Designing a minibinder against a Curtobacterium prevent-host-death protein

This site on a Curtobacterium prevent-host-death protein poses a problem of mixed chemistry. Helices carrying both oily and charged side chains run into an extended, acid-rich tail. A binder must cover the nonpolar patches without stranding charges or backbone groups that would otherwise bond to water.

Target sequence: MTRRDGKPLVLTTKERSDDDEAVLDIAAQLIAAVTVNEHLPLHDRLAIPYPWLKMLSRADQQQFAREIVDVARGSFSLRQPRRLLLEMQAWRNSAEAIAAGWETTEPELLDEPVVVEKP

Starting binder, 71 residues: SLYRISARVTKKQLAVLAASLEMLERGELEIPKSYDKPSFRLLDLIAGHSRVRSVTVEEGDDTADVTIILD

This is the structural model for those sequences.
Amino acid sequence: MTRRDGKPLVLTTKERSDDDEAVLDIAAQLIAAVTVNEHLPLHDRLAIPYPWLKMLSRADQQQFAREIVDVARGSFSLRQPRRLLLEMQAWRNSAEAIAAGWETTEPELLDEPVVVEKP
Amino acid sequence: SLYRISARVTKKQLAVLAASLEMLERGELEIPKSYDKPSFRLLDLIAGHSRVRSVTVEEGDDTADVTIILD
Repeated sequence: MTRRDGKPLVLTTKERSDDDEAVLDIAAQLIAAVTVNEHLPLHDRLAIPYPWLKMLSRADQQQFAREIVDVARGSFSLRQPRRLLLEMQAWRNSAEAIAAGWETTEPELLDEPVVVEKP
Repeated sequence: SLYRISARVTKKQLAVLAASLEMLERGELEIPKSYDKPSFRLLDLIAGHSRVRSVTVEEGDDTADVTIILD
């Protein structure tokens, strides 16, 4: 889509625009974590902007720190920055499920999941 | 084919499940990460599908019974 003054425009949804801002915020936080408080392990530095990481085991916190940097590097190299957002959301989902008691009380399946026919 | 899942969840778990189903509808749900814990079976089951057909919730005092139909 092109405006009358010759500059091209991009039409997008509010949700996608908000996602792009979230990706930039994550990238900024990763840069800050890598460059500040270098005497702390990276997973402890990342828990400052992302305190929900403390819901995870220490092994998972360490794995998050290793993976999120690699995902960020790969995502921007491939020009697919939303992959970083989705990976962060996946880790946050794990922390939220643990906070909701999933680790100690797995939801009870009331019957076996089944394939059903469409009407 | 459709896939039916029925589960009993706490009220806090219901909120997480609702958020996950919303993410699934946007094509944005990733399998929850955990390398040293069992999989989150209910969330793993829903993440394997592309669309939520229906959700039925029967609320009790401390829990809710949820029936989810997925494409």

All structures and binding effects here are predicted by computation, and none is measured. Each round makes one or more swaps in the parent, the best design so far, and is compared with it. Swapped residues belong to the binder, and the residues they touch belong to the target.

Round 1. Q13S shortens Gln13, in the first helix, which rests against Ala100, Trp102 and Pro107 and hydrogen-bonds to the Thr105 backbone. Predicted affinity falls sharply, and the parent stays. The variant has no reliable pose to inspect, but serine is probably too short to provide both the packing and the bond.

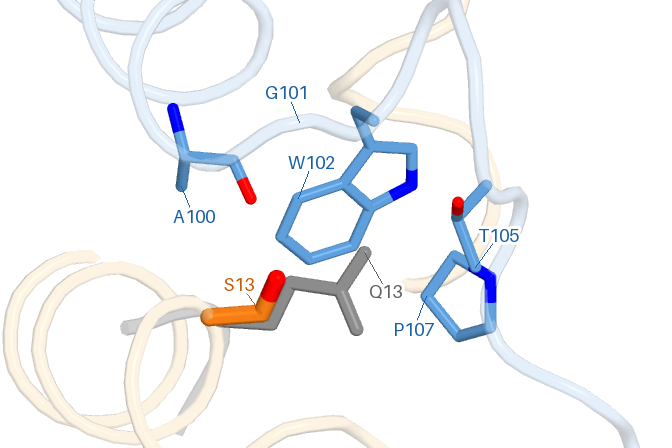
Q13S laid onto the parent's pose near Ala100, Trp102, Thr105 and Pro107, with the old side chain gray, the new one orange and target residues blue. In every panel, a dashed line is a polar contact in that particular model; only those that persist from model to model count as bonds in the text.

Round 2. A7V enlarges Ala7, a first-strand residue lying against Leu109. Computed binding hardly moves, so the swap is not kept. Valine meets the same leucine, and its extra carbons apparently find nothing more to cover.

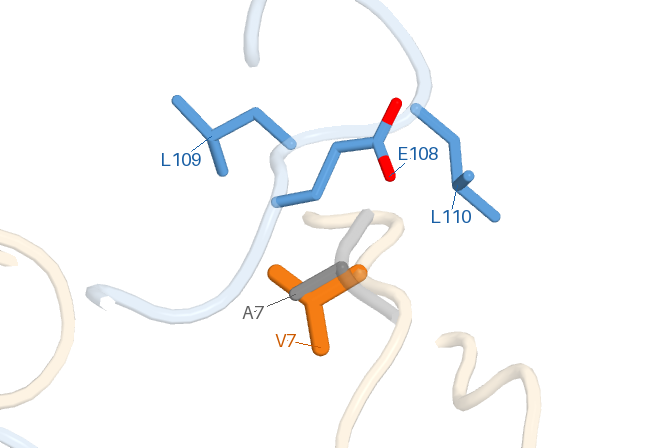
A7V beside the target's Glu108, Leu109 and Leu110.

Round 3. L2I and R8M alter strand residues whose backbones pair with Val116 and Glu108, while V16I alters a helix residue touching Glu96, Ala97 and Trp102. The set is predicted to destabilize the complex severely and is dropped. No dependable pose emerges, leaving the responsible swap unknown.

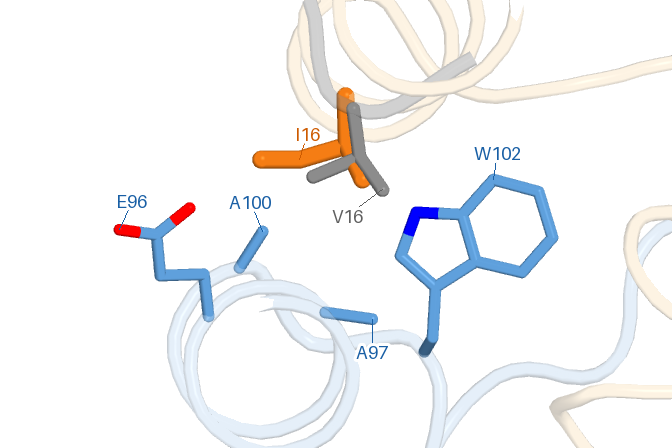
V16I near the target's Glu96, Ala97, Ala100 and Trp102.

Round 4. S39Y puts a ring on a loop where Ser39 only grazes Glu106. Predicted affinity rises, and this variant becomes the parent. Tyr39 lies against Ala97 and Trp102, plausibly covering nonpolar surface that serine cannot reach. The pose shifts too: the binder's Leu17 meets Trp102, while its Glu28 loses a salt bridge to the target's Arg82.

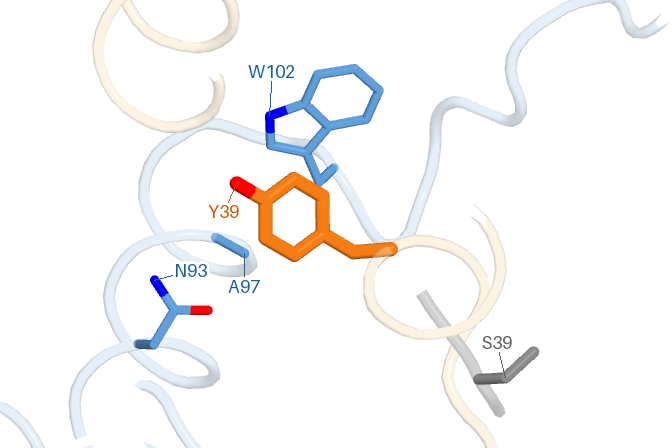
S39Y near Asn93, Ala97 and Trp102, with the old binder laid onto the new pose.

Round 5. E30Y replaces Glu30, a loop residue that forms a salt bridge with Arg83 and touches Leu86. Computed binding goes down steeply, and the parent stands. Tyr30 rests against Glu87 without a hydrogen bond, which in this setting seems a poor return for a lost charge pair.

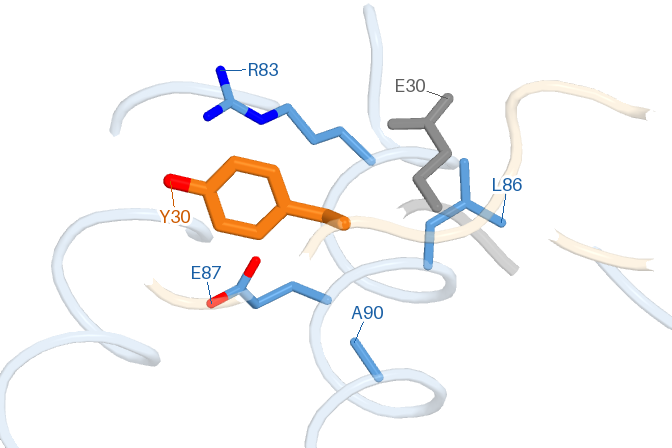
E30Y among the target's Arg83, Leu86, Glu87 and Ala90.

Round 6. E30Y returns with A15P, M23Q and Y35L. Ala15 has no lasting contact, Met23 touches Gln89, and Tyr35 lies on Trp91 and hydrogen-bonds to Ser94. Together the swaps are predicted to stabilize the complex, and all are carried forward. Tyr30 now hydrogen-bonds to Glu87 and covers Ala90, Gln23 bonds to Asn93, and Leu35 meets Asp60 and Trp91; Pro15 makes no steady contact. The binder's Glu28 also regains Arg82. No swap can take sole credit, but the value of Tyr30 appears to depend on its surroundings.

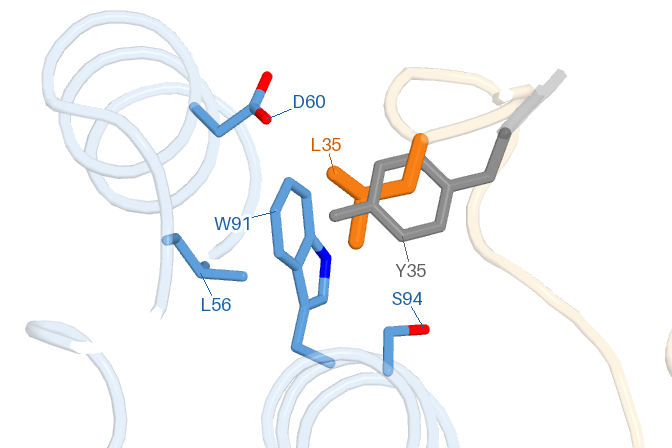
Y35L near the target's Leu56, Asp60, Trp91 and Ser94.

Round 7. L29F and D36Q change loop positions and G48E changes the second helix, all at residues without sustained target contact. Computed binding goes up, making this the new parent. The new side chains also stay off the target, but the binder's Gln13 gains bonds to the Ala100 and Gly101 backbones, and its Leu35 reaches Leu56. The effect is presumably indirect, perhaps because glutamate suits a helix better than glycine does.

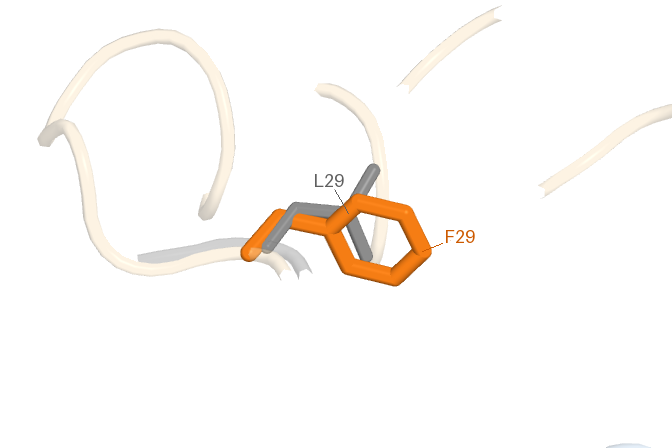
L29F, with no target residue near enough to be drawn.

Round 8. Y3V, R8E, L17W and P32D come together. Tyr3 covers Pro113, Val114 and Val115, Arg8 pairs with the Glu108 backbone, Leu17 brushes Trp102, and Pro32 sits on Ala90 and Trp91. Predicted affinity falls a long way, and the set is discarded. The pose is uncertain, though adding acids beside an acidic target is one possible cause.

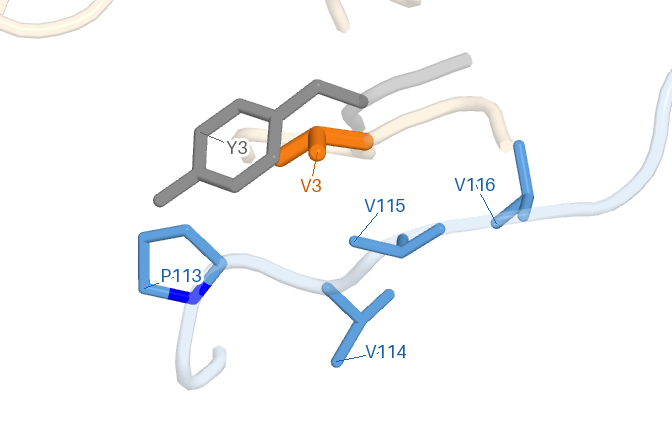
Y3V laid onto the parent's pose, beside Pro113, Val114, Val115 and Val116.

Round 9. A7M lengthens a residue that now skims Leu109, while Y30K and Y39E exchange rings for charges. Tyr30 contacts Leu86, Glu87 and Ala90, and Tyr39 now spans Ile98, Trp102, Glu103 and Glu106. The complex is predicted to be strongly destabilized, so the parent remains. No trustworthy pose results. Losing the rings could hurt, as could placing Glu39 beside the target's glutamates.

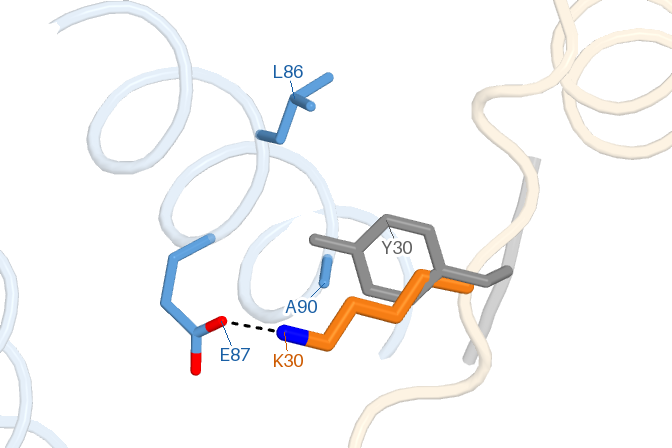
Y30K near the target's Leu86, Glu87 and Ala90.

Round 10. S6T alters a residue backbone-paired with Leu110, L17A trims one near Trp102, Y39F removes the hydroxyl from the ring on Trp102, and R41S shortens a side chain resting on Leu109. Computed binding goes far down, and nothing is kept. With several swaps and no settled pose, this does not show that the hydroxyl is needed.

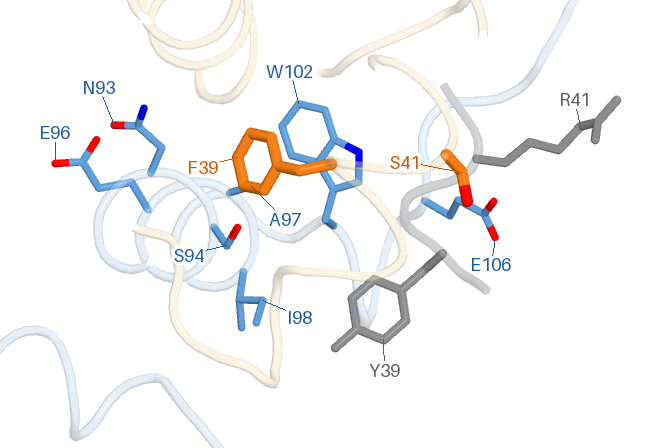
Y39F and R41S laid onto the parent's pose, with target residues including Ile98, Trp102 and Glu106.

Round 11. S1L changes the first residue, which skims Val115 and Val116. L35T replaces the leucine among Leu56, Asp60, Trp91 and Ser94, and Y39K replaces the ring on Ile98 and Trp102. Predicted affinity falls, and the parent is retained. Leu1 gains Val115 and Glu117, Thr35 bonds to Ser94 but leaves Leu56, and Lys39 keeps only Glu103 and Glu106, bonding to the former's backbone. The new contacts may not repay the lost nonpolar cover.

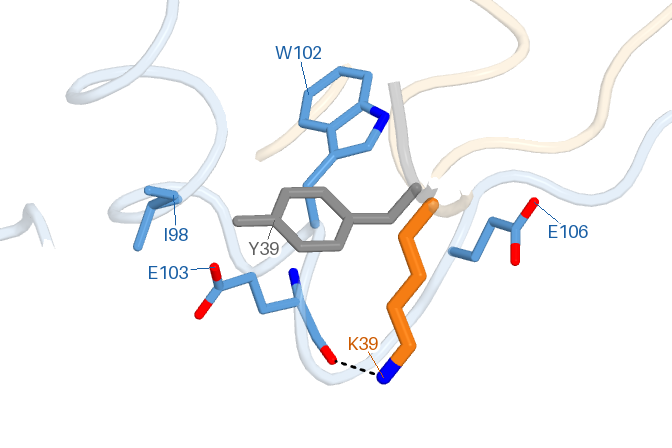
Y39K near the target's Ile98, Trp102, Glu103 and Glu106.

Round 12. Y3L and R4H change strand residues lying along Pro113 to Val115, K12R changes one barely reaching Ala100, and L42F enlarges one on Pro107. Computed binding stays about level, and the parent is unchanged. Leu3 keeps only Pro113, His4 preserves the backbone bond to Val114, Arg12 remains peripheral, and Phe42 adds Trp102 and Leu109. The binder's Gln13 loses its bonds to Ala100 and Gly101, so gains and losses may cancel.

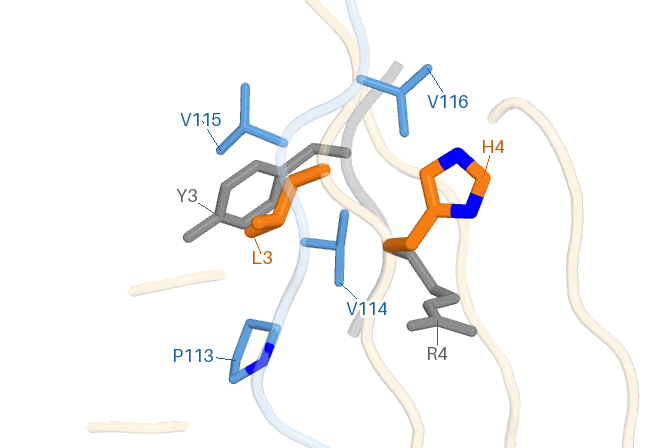
Y3L and R4H along the target's Pro113, Val114, Val115 and Val116.

Round 13. I31E puts a charge in place of Ile31, a loop residue that scarcely touches Ser94. This is predicted to destabilize the complex greatly and is set aside. Glu31 merely brushes Ala90, yet contacts change elsewhere, with the binder's Glu28 leaving Leu86. Isoleucine may support the loop's shape, a job that a water-seeking carboxylate would do poorly.

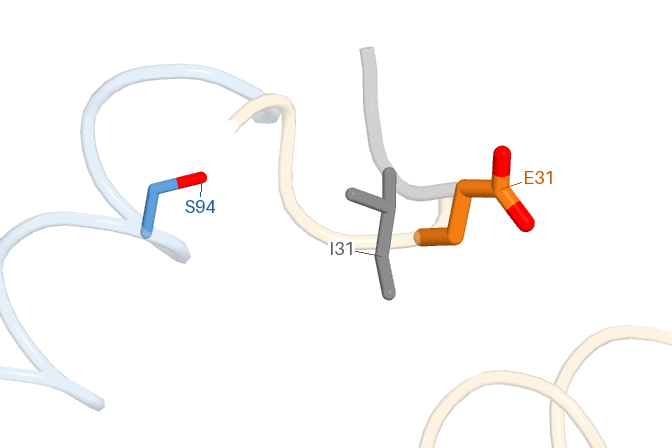
I31E near the target's Ser94.

Round 14. Y3L, on the strand facing Pro113 to Val115, is combined with V16M, where valine touches Ala97 and Trp102, and Y39I, where tyrosine covers Ile98 and Trp102. Predicted affinity falls markedly, and the parent holds. Leu3 keeps its partners and Met16 adds Asn93 and Glu96. Ile39 makes a backbone hydrogen bond with Trp102 but no longer packs against it or Ile98, which may be the costlier change.

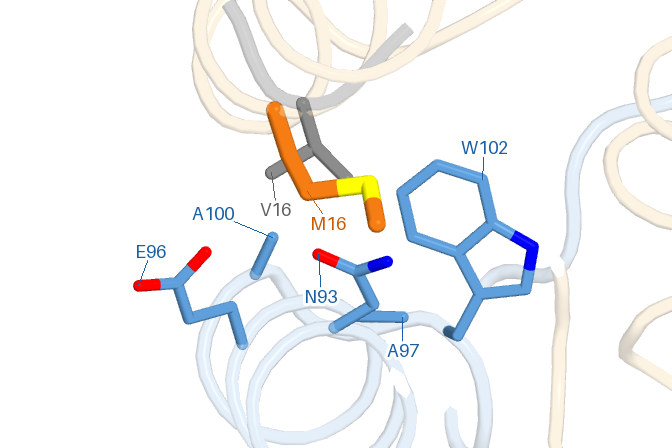
V16M among the target's Asn93, Glu96, Ala97, Ala100 and Trp102.

Round 15. A7F enlarges the alanine near Leu109, P32S removes the proline on Ala90 and Trp91, and S34T alters a serine that touches Gln63 and bonds to Glu67. Down goes computed binding, by a wide margin, and the swaps are dropped. Phe7 reaches Leu109, but Ser32 and Thr34 have no steady contacts. Without proline's rigidity, the loop may no longer sit against the target's helices.

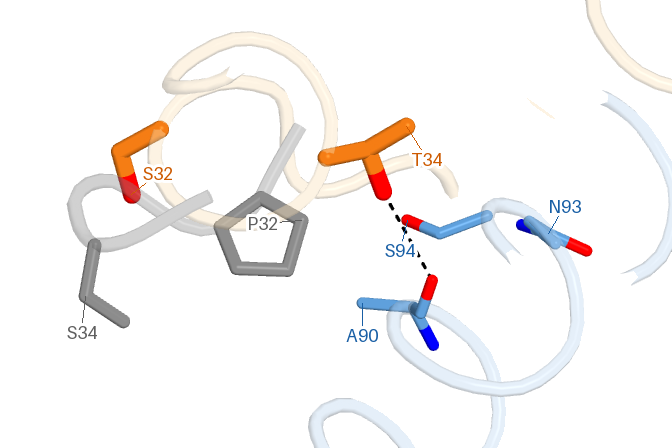
P32S and S34T near Ala90, Asn93 and Ser94, with the old binder laid onto the new pose.

Round 16. T10H, L17M and P38K change residues that lightly touch Thr105, Trp102 and Glu106, respectively, while L35F enlarges the leucine by Leu56 and Trp91. The result is a large fall in predicted affinity, so the parent stays. Phe35 and Met17 keep the same partners, while His10 and Lys38 lose theirs. The binder's Gln13 loses Pro107 and its bonds to Ala100 and Gly101, but the contacts identify no single cause.

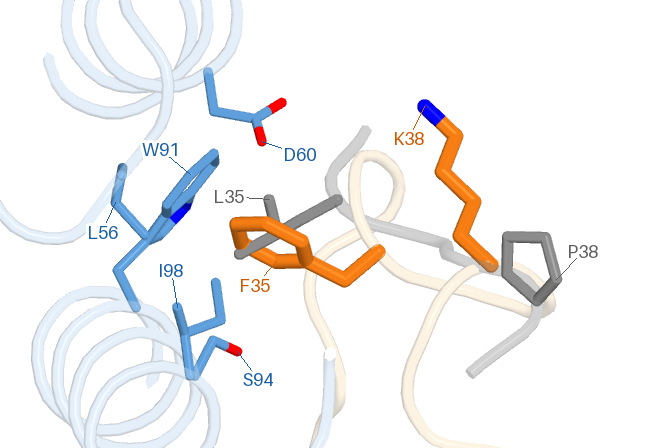
L35F and P38K, with target residues including Leu56, Asp60, Trp91 and Ser94.

Round 17. L2F enlarges the leucine on Lys118, V16I enlarges the valine on Ala97 and Trp102, and E28K reverses the charge paired with Arg82. Computed binding goes down heavily, and none is adopted. Phe2 adds Pro119, Ile16 adds Glu96 and Ala100, and Lys28 pairs with the target's Asp19 instead. More contact is not necessarily a better fit, and losing Arg82 or crowding position 16 could explain the decline.

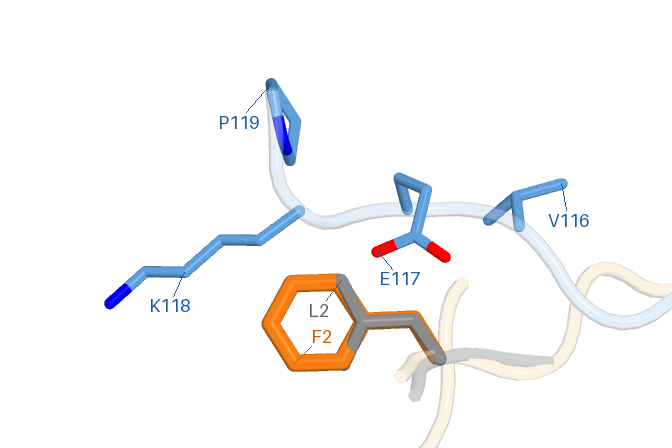
L2F beside Val116, Glu117, Lys118 and Pro119, with the old binder laid onto the new pose.

Round 18. R4L changes a residue paired with Val114, and E28N neutralizes the partner of Arg82. F40L removes a ring from Ser94, Ile98 and Trp102, and L42I reshapes the contact with Pro107. These swaps are predicted to destabilize the complex badly and are not kept. No pose is credible, though the lost ring and charge are reasonable suspects.

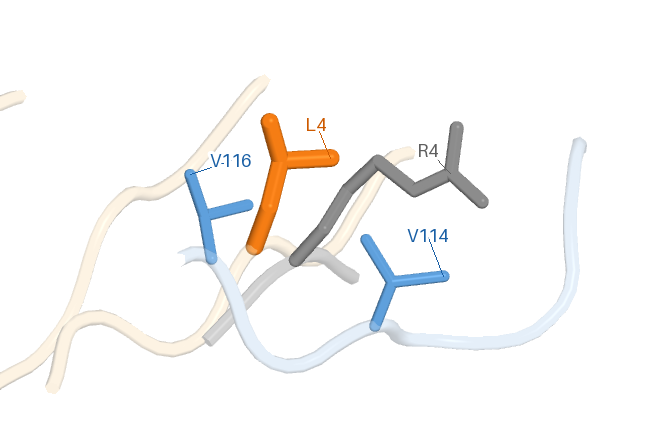
R4L beside the target's Val114 and Val116.

Round 19. Y3A strips the ring lying along Pro113, Val114 and Val115. Predicted affinity is essentially unchanged, and the parent stays. Ala3 only skims the target's strand, while the binder's Leu45 picks up Pro113. The ring seems dispensable, perhaps because backbone pairing holds this stretch.

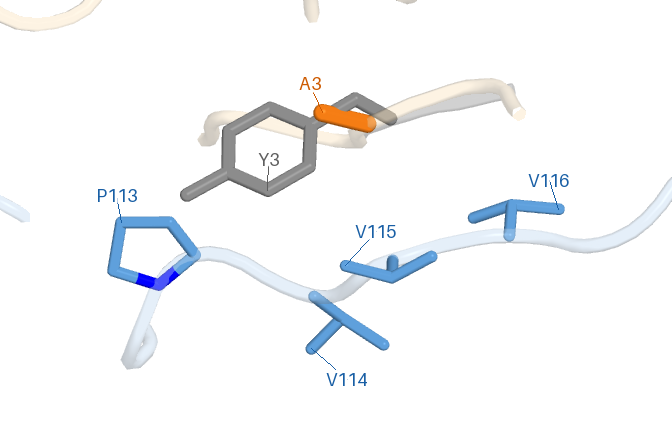
Y3A beside the target's Pro113, Val114, Val115 and Val116.

The best design overall comes from round 7 and carries A15P, M23Q, L29F, E30Y, Y35L, D36Q, S39Y and G48E. Its predicted affinity is far above that of the start, and its interface is modelled with confidence.

Final binder: SLYRISARVTKKQLPVLAASLEQLERGEFYIPKSLQKPYFRLLDLIAEHSRVRSVTVEEGDDTADVTIILD

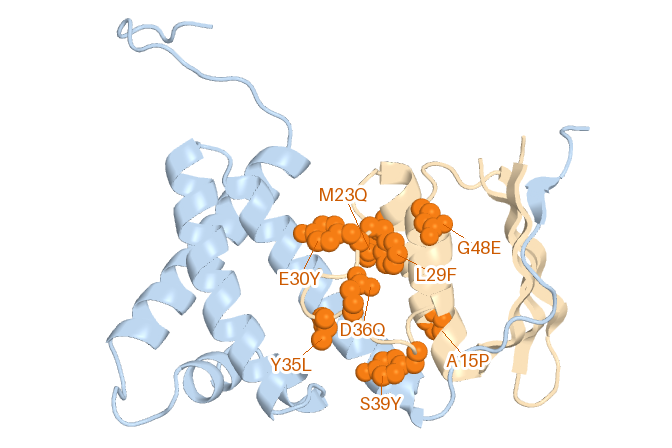
The final complex, with the target pale blue, the binder pale orange and side chains that differ from the start shown as orange spheres.

The predictions favor a binder that pairs a strand with the target's tail and surrounds its Trp102. Binder positions 2, 4, 6 and 8 supply backbone bonds to Val116, Val114, Leu110 and Glu108, while positions 3 and 7 tolerate some change in size. Around the tryptophan, the preferred binder residues are a long, hydrogen-bonding Gln13, a compact Val16, aromatic Tyr39 and Phe40, and nonpolar Leu43. Single swaps support Gln13 and Tyr39; the case for the others rests on contacts and combined swaps.

Along the target's helices, the favored binder offers an acid at position 28 for Arg82, hydrogen-bonding side chains at 23 and 34 for Asn93 and Glu67, and nonpolar Pro32 and Leu35 for Trp91. Tyr30 suits Glu87, but is favored only alongside its companion swaps. The predictions argue against shortening Gln13 or putting an acid at position 31 and, less directly, against replacing Tyr39, enlarging Val16 or removing the charge of Glu28.